Scientist: The target is the uncharacterized fowlpox virus protein FPV248: MEIKVESINNNFCKLSYEDIEIIMMKENEYINATRLCSSRGRDILDWMSKESSVELINELDRINRSCNDYYDYRGIVLNVVSDSETSELYVHRDLILHISHWISPLFSLKVVKFINSYIQDSYQLEYELIHKKSLMDQLKEIILLNDDNNM

The starting nanobody, numbered sequentially like the target, is: QVQLVETGGGLVQPGGSLRLSCTASGFIFSYYIMNWVRQAPGKGLEWLSLINYDGSHTSYADSVKGRFTISRDNAKNTLYLQMNSLQPDDTAVYFCARGPYFIDNSILEYLDHWGQGTQVTVSS

Predicted structure:
């Protein structure tokens, strides 16, 4: 089974796997949780109101605040205002299995199969890029060190 | 039962200061992002500020930025709003409110529990 990826616009894409359709932000890979839940007759706000979900979100926030290399970290849950298809609540991708299991155990199995397929594709691409990226990382480091010495 | 009780409102002259408190019970206070919201006479609700669960991040509406300071004491289950340089258009009922996690401006529809409010009146 294959993942189908379709660009919606410059900022969003749609991932399809069997009967699962996921809208994702391209820049940070956050997942539209409003649509994920509503497509299955559930409300993301019900999941977010659970104390265990609040604890999980806070823990993930602590991890991402300490390890985030980018200045554009905007939190674990984002309210996005855009076209009607791409608007509403987006969540960090690490929450998708927790939300999916809350929706149902059967749905979470489908999402796990989707994630495993995505990870396999990403591993193959990353393996092919690691050799090239190592050279680019070395060049970037040399450039940054020269800039610091000119200060 | 989730309860939020605001105190510290009152009458103050223009340019004055007040500190509002909100005491929380019935939930694990240190888990939640807390908010201040106000409603001026005859007007809609205006979101003012939020503070995240551990106090490490705050956000403010432009109308109060620089004058108001949100803080929390998780050991006392208490949220605070320090209001300085108060003007007559700050006259409102001030509410504390609990909502789901956001670090941008809060959306009022997502605030699930509210206090009863405390009146702040700024007049000469």
């Amino acid at each position: 089974m294959e993942i189908k990826v379709e660009s919606i616009n410059n900022n969003f894409c749609k991932l399809s796997y069997e009967d699962i359709e996921i809208i994702m932000m391209k820049e940070n890979e956050y997942i539209n949780a409003t649509r994920l839940c509503s497509s299955r007759g559930r409300d993301i706000l019900d999941w977010m109101s659970k104390e265990s979900s609040v604890e999980l979100i806070n823990e993930l926030d602590r991890i991402n605040r300490s390890c985030n290399d980018y200045y554009d970290y905007r939190g674990i849950v984002l309210n996005v205002v855009s076209d009607s298809e791409t608007s509403e609540l987006y969540v960090h991708r690490d929450l998708i299995l927790h939300i999916s299991h809350w929706i149902s155990p059967l749905f979470s199995l489908k999402v796990v199969k989707f994630i495993n397929s995505y990870i396999q594709d990403s591993y193959q691409l990353e393996y092919e890029l690691i050799h090239k990226k190592s050279l680019m990382d070395q060049l970037k480091e040399i450039i940054l060190l020269n800039d610091d010495n000119n200060m | 039962q989730v309860q939020l009780v605001e105190t510290g409102g009152g009458l103050v002259q223009p340019g004055g200061s007040l500190r509002l408190s909100c005491t929380a019970s019935g939930f694990i206070f240190s888990y939640y992002i807390m908010n201040w919201v106000r409603q001026a006479p005859g007007k809609g609700l205006e979101w003012l500020s939020l503070i995240n669960y551990d106090g490490s991040h705050t956000s403010y509406a432009d109308s109060v930025k620089g004058r108001f300071t949100i803080s929390r004491d998780n050991a006392k289950n208490t949220l605070y709003l320090q209001m300085n340089s108060l003007q007559p258009d700050d006259t409102a009922v001030y509410f504390c409110a609990r909502g789901p996690y956001f670090i941008d401006n809060s959306i009022l529809e997502y605030l699930d529990h509210w206090g009863q409010g405390t009146q702040v009146t700024v007049s000469s």

Colleague: All structures and outcomes here are computed predictions, with no experimental measurement behind them.

Scientist: What does the first trial, F102N in the binder's CDR3, do?

Colleague: It brings a large predicted loss. Phe102 rests against the target's strand residues Val77 and Leu89, a hydrophobic surface that presumably suits asparagine poorly. The variant cannot be placed reliably.

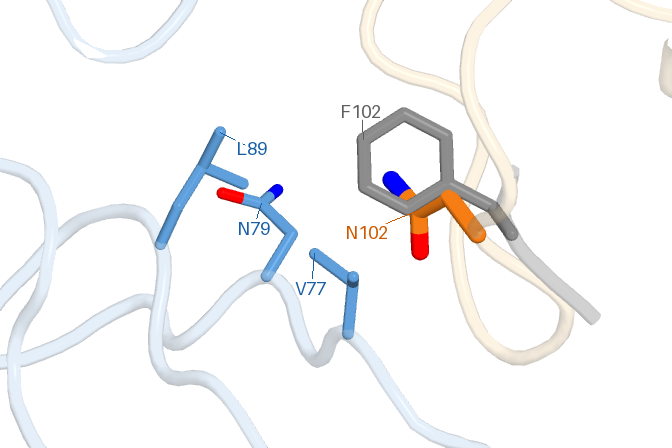
F102N is shown with the old side chain gray, the new one orange, and target Val77, Asn79 and Leu89 blue. In every panel, a dashed line is a polar contact in that particular model; some don't hold up in repeat predictions, and the text doesn't count them.

Scientist: And I28T in CDR1 with Y101F in CDR3?

Colleague: A predicted gain makes this the parent. Ile28 only leans on the target's helical Glu51, whereas Thr28 hydrogen-bonds to it through side chain and backbone, and binder Tyr32 joins in. Phe101, lacking the hydroxyl, loses a bond to target Asp61 and settles against Met48 and Val77. Either replacement could be responsible.

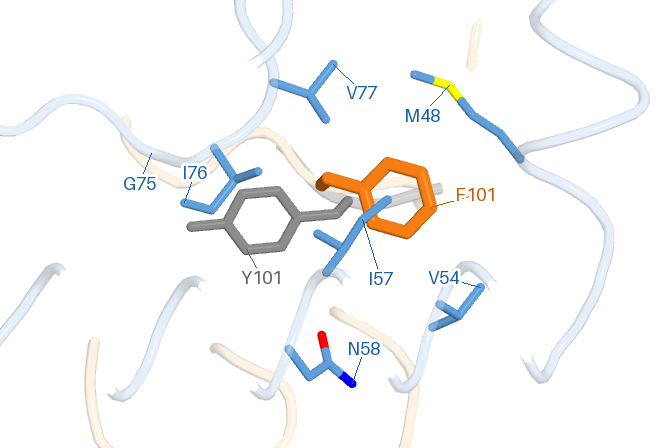
Y101F appears with target Met48, Val54, Ile57 and Val77.

Scientist: What about F101G and I107P, both in CDR3?

Colleague: The prediction holds level, so the parent stays. Gly101 gives up target Met48 and only grazes Val77, while Pro107 meets Asn79 as isoleucine does. The ring at 101 seems dispensable, unless proline compensates.

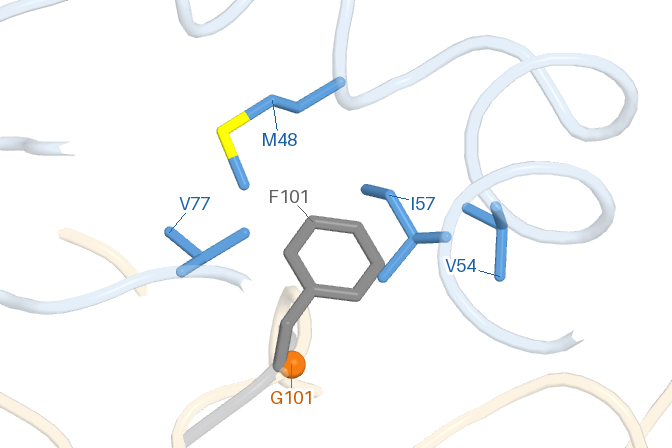
F101G is drawn beside target Met48, Val54, Ile57 and Val77.

Scientist: How does Y31N with F102S fare?

Colleague: There is no appreciable predicted change, and neither is kept. In CDR1, Asn31 trades tyrosine's packing against target Glu51 and Glu55 for a hydrogen bond to Glu51, retaining the backbone bond to Asn58. Ser102 loses most of phenylalanine's strand contact. The contacts don't explain why that is tolerated.

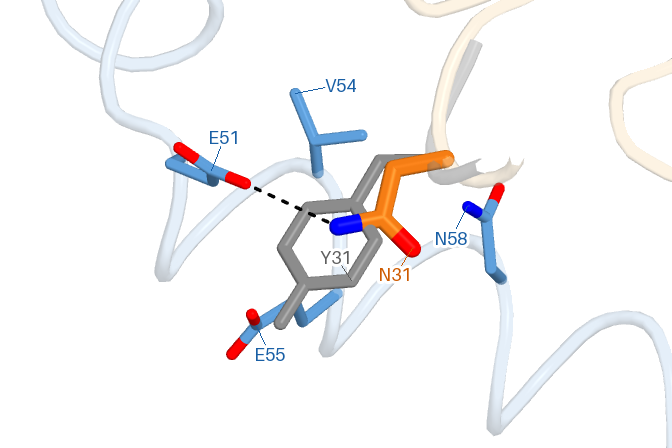
Y31N faces target Glu51, Val54, Glu55 and Asn58.

Scientist: And I107P alone?

Colleague: It gives a slight predicted gain and joins the parent. Both residues touch target Asn79, so the contacts offer no reason. Proline may steady the loop by restricting its backbone.

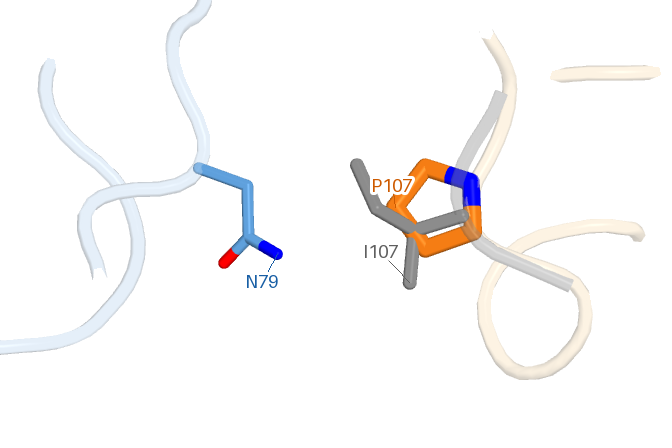
I107P is shown next to target Asn79.

Scientist: What happens with P100L and F102N in CDR3?

Colleague: The pair is dropped after a predicted loss. Leu100 reaches target Met48 and Ser49, where proline has no lasting contact. However, Asn102 abandons the ring's seat on target Val77, Leu78, Asn79 and Leu89, and binder Ile103 leaves target Arg74 and Gly75. Those losses may outweigh the new packing.

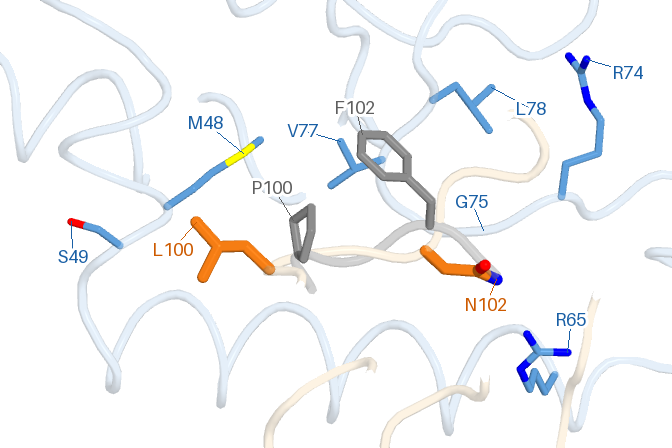
F102N and P100L appear with target Met48, Ser49, Arg74, Gly75 and Val77.

Scientist: And F102L with I103F?

Colleague: They are predicted to match the parent, which stays. Leu102 keeps the target strand contacts except Leu89, which binder Phe101 picks up. Phe103 remains on target Gly75 and exchanges Arg74 for Asp61. Other hydrophobic side chains apparently can cover this surface.

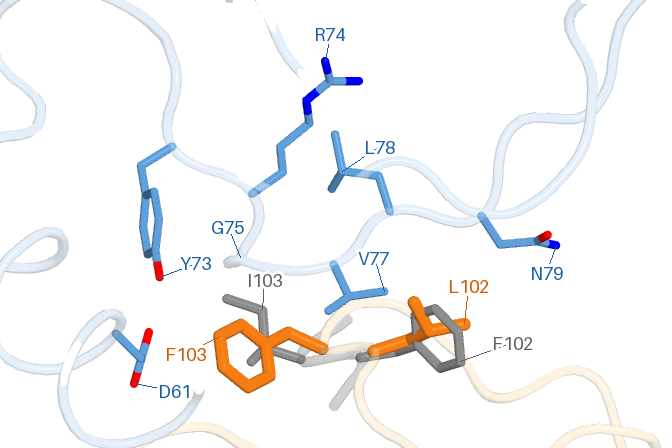
F102L and I103F are drawn among target Asp61, Arg74, Gly75, Val77, Leu78 and Asn79.

Scientist: What does Y110I, further along CDR3, do?

Colleague: The predicted loss is large, so tyrosine stays. Tyr110 lies against target Leu45 and Leu89; isoleucine keeps Leu45 but swaps Leu89 for Met48. Binder Thr28 and Tyr32 also lose target Glu51. A long, flat ring probably bridges helix and strand better than a short, branched chain.

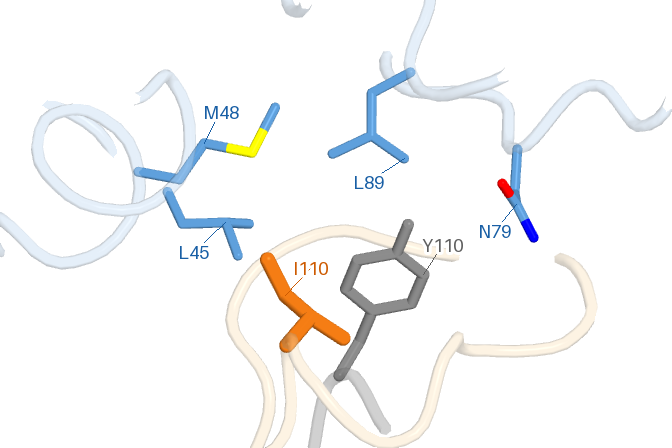
Y110I is shown with target Leu45, Met48, Asn79 and Leu89.

Scientist: How about T28H with D54Y in CDR2?

Colleague: That trial ends in a large predicted loss and is set aside. His28 still hydrogen-bonds to target Glu51, though no longer through its backbone. Tyr54 touches target Arg62 but forfeits aspartate's salt bridge to Arg65, and binder Tyr53 loses its bond to target Asp61. The missing charge pair is a plausible cause, though it isn't isolated.

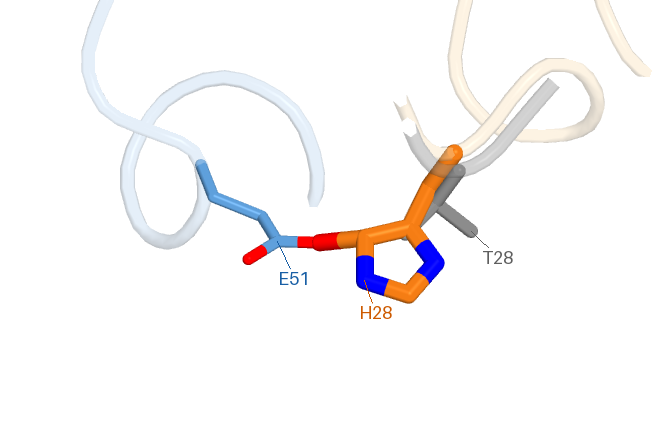
T28H appears beside target Glu51.

Scientist: And Y31H with N52E in CDR2?

Colleague: The prediction hardly moves, and the parent stands. His31 hydrogen-bonds to target Glu51 while binder Thr28 lets go of it. Glu52 forms a salt bridge with target Arg65, which asparagine only brushes, but also approaches the negative Asp61. Attraction and repulsion may cancel.

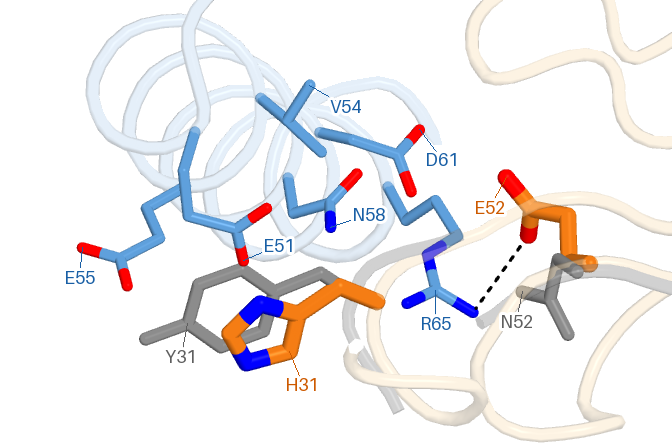
Y31H and N52E face target Glu51, Glu55, Asn58, Asp61 and Arg65.

Scientist: What comes of I103Y with Y110F?

Colleague: It is a predicted draw, so neither carries forward. Tyr103 keeps target Arg74 and Gly75, adding Tyr73 and a hydrogen bond to Asp61, while some binder contacts with Glu51 and Asn79 lapse. Phe110 still spans target Leu45 and Leu89, suggesting that the ring matters more than the hydroxyl.

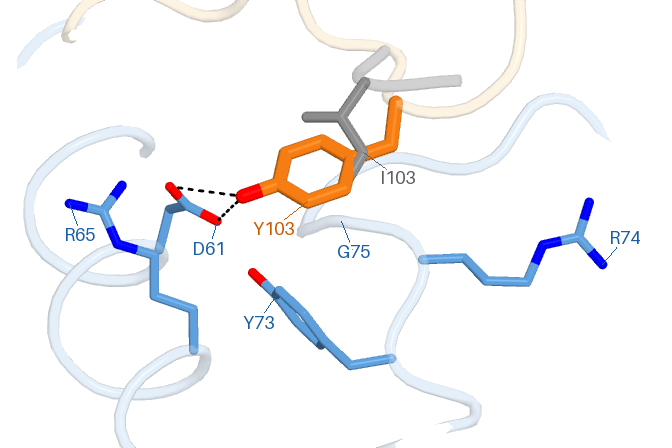
I103Y is drawn with target Asp61, Arg65, Tyr73, Arg74 and Gly75.

Scientist: And F27R with Y32E, both in CDR1?

Colleague: A predicted loss leaves the parent in place. The nanobody docks differently: where Phe27 skims target Glu51, Arg27 forms salt bridges with Asp43 and Asp46. Glu32 loses tyrosine's hold on target Glu51 and Val54, perhaps repelled by the former. New salt bridges need not mean a better interface.

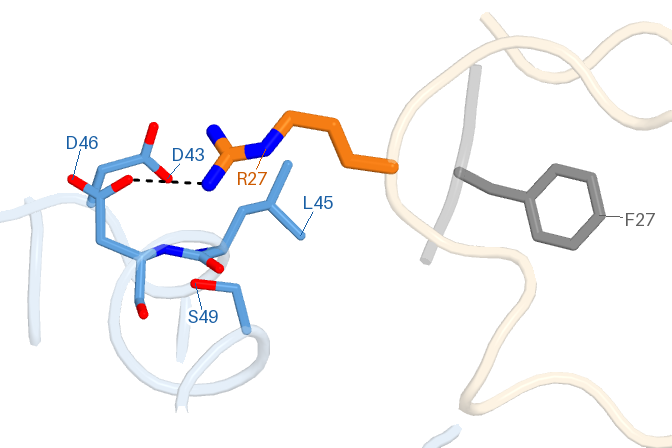
F27R is shown near target Asp43, Leu45, Asp46 and Ser49, with the old binder laid onto the new pose.

Scientist: What about D54Y with Y110F?

Colleague: This pair suffers a large predicted loss and is discarded. No dependable arrangement emerges to compare with the parent's contacts at target Arg65, Leu45 and Leu89. Since Y110F is tolerated in another pairing and both D54Y variants do badly, suspicion falls on removing the aspartate.

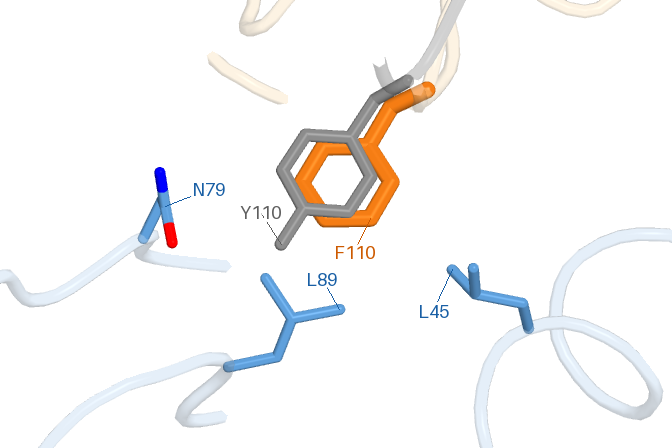
Y110F appears with target Leu45, Asn79 and Leu89.

Scientist: How do Y53Q and Y110V do together?

Colleague: They produce a large predicted loss, so both tyrosines stay. Tyr53 lies along the target helix at Asn58, Asp61 and Arg62, hydrogen-bonding to Asn58, Asp61 and Arg65. Gln53 scarcely reaches that helix, Val110 loses target Leu45 and Leu89, and the binder shifts. The damage can't be divided between them.

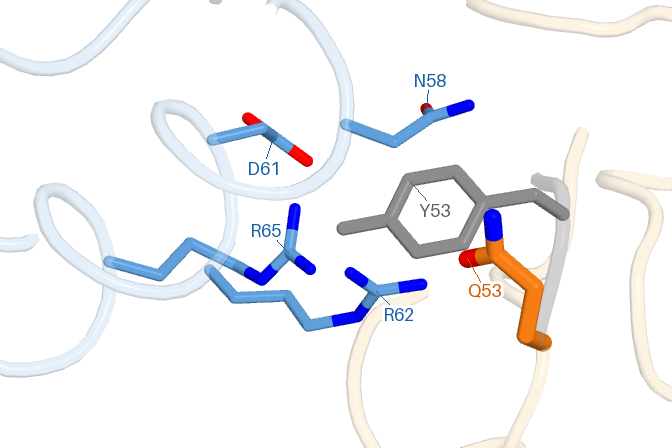
Y53Q faces target Asn58, Asp61, Arg62 and Arg65.

Scientist: And I33T in CDR1 with P100L?

Colleague: The result is a predicted gain and a new parent. Unlike proline, Leu100 nestles against target Met48, a good hydrophobic match. Binder Phe101 moves from target Met48 and Val77 to Asp61, and binder Tyr110 adds target Asn79. Neither residue at 33 holds a target contact, so any contribution there is probably indirect.

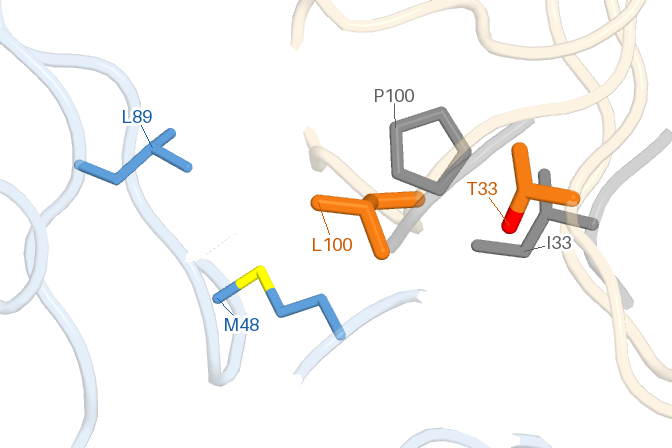
P100L and I33T are drawn with target Met48 and Leu89.

Scientist: What does F101G do with E109K in CDR3?

Colleague: Both are kept, for a slight predicted gain. Gly101 surrenders the ring's contact with target Asp61 and just brushes Val77. Lys109 comes within marginal reach of target Glu88, whereas glutamate has no stable partner. Reversing the charge near that acid may help, but the evidence is thin.

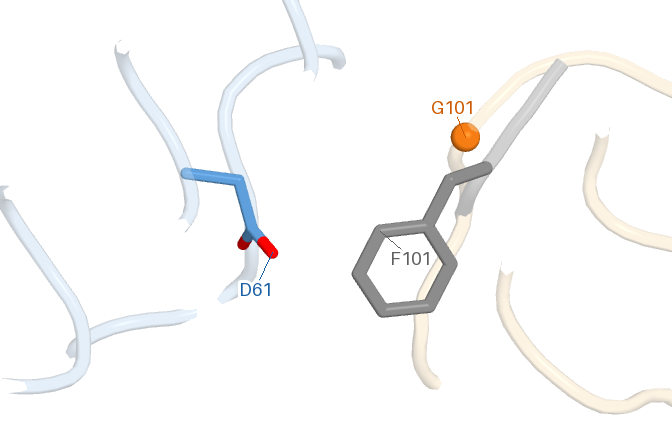
F101G is shown beside target Asp61.

Scientist: And G99L in CDR3?

Colleague: Glycine stays, because leucine causes a predicted loss. Neither engages the target, but the neighbours rearrange. Binder Leu100 gains target Leu45 and Ser49, while binder Phe102 loses target Leu78 and Asn79, and binder Ile103 loses target Arg74. The extra bulk may distort the loop.

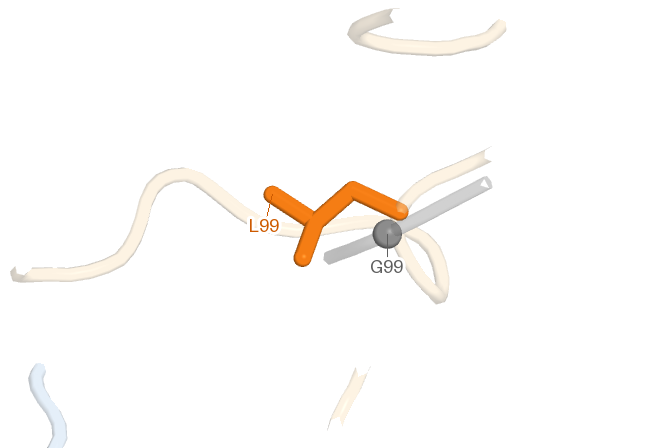
G99L appears with no target residue close enough to draw.

Scientist: Which design is best overall?

Colleague: The one carrying I28T, I33T, P100L, Y101G, I107P and E109K, with a confidently modelled interface and a large predicted gain over the start: QVQLVETGGGLVQPGGSLRLSCTASGFTFSYYTMNWVRQAPGKGLEWLSLINYDGSHTSYADSVKGRFTISRDNAKNTLYLQMNSLQPDDTAVYFCARGLGFIDNSPLKYLDHWGQGTQVTVSS

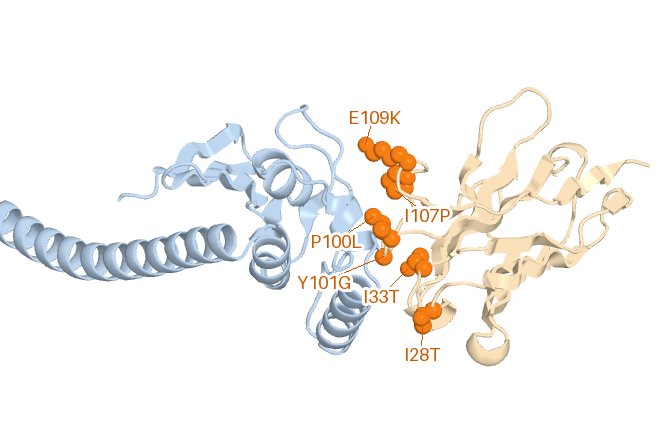
The whole final complex shows the target pale blue and the binder pale orange, with side chains that differ from the start as orange spheres.

Scientist: So what does this target want from a binder?

Colleague: Along the target's helical stretch from Glu51 to Arg65, the predictions favor polar partners backed by aromatic packing. Binder Thr28 hydrogen-bonds to Glu51, and binder Tyr32 covers Glu51 and Val54. In CDR2, Tyr53 engages target Asn58 and Asp61, while acidic Asp54 and the hydroxyl of Ser56 meet target Arg65.

From CDR3 they favor hydrophobic cover: leucine at 100 against target Met48, phenylalanine or perhaps leucine at 102 over the strand around Val77, a bulky residue at 103 near Gly75, and an aromatic ring at 110 across Leu45 and Leu89. Glycine at 99 and proline at 107 seem to suit the loop's shape, while 31 and 101 are more forgiving.

They disfavor asparagine at binder position 102, although serine passes in one pairing, as well as branched aliphatic residues at 110 and leucine at 99. On the evidence of paired replacements, they also argue against giving up the binder's Tyr32, Tyr53 or Asp54.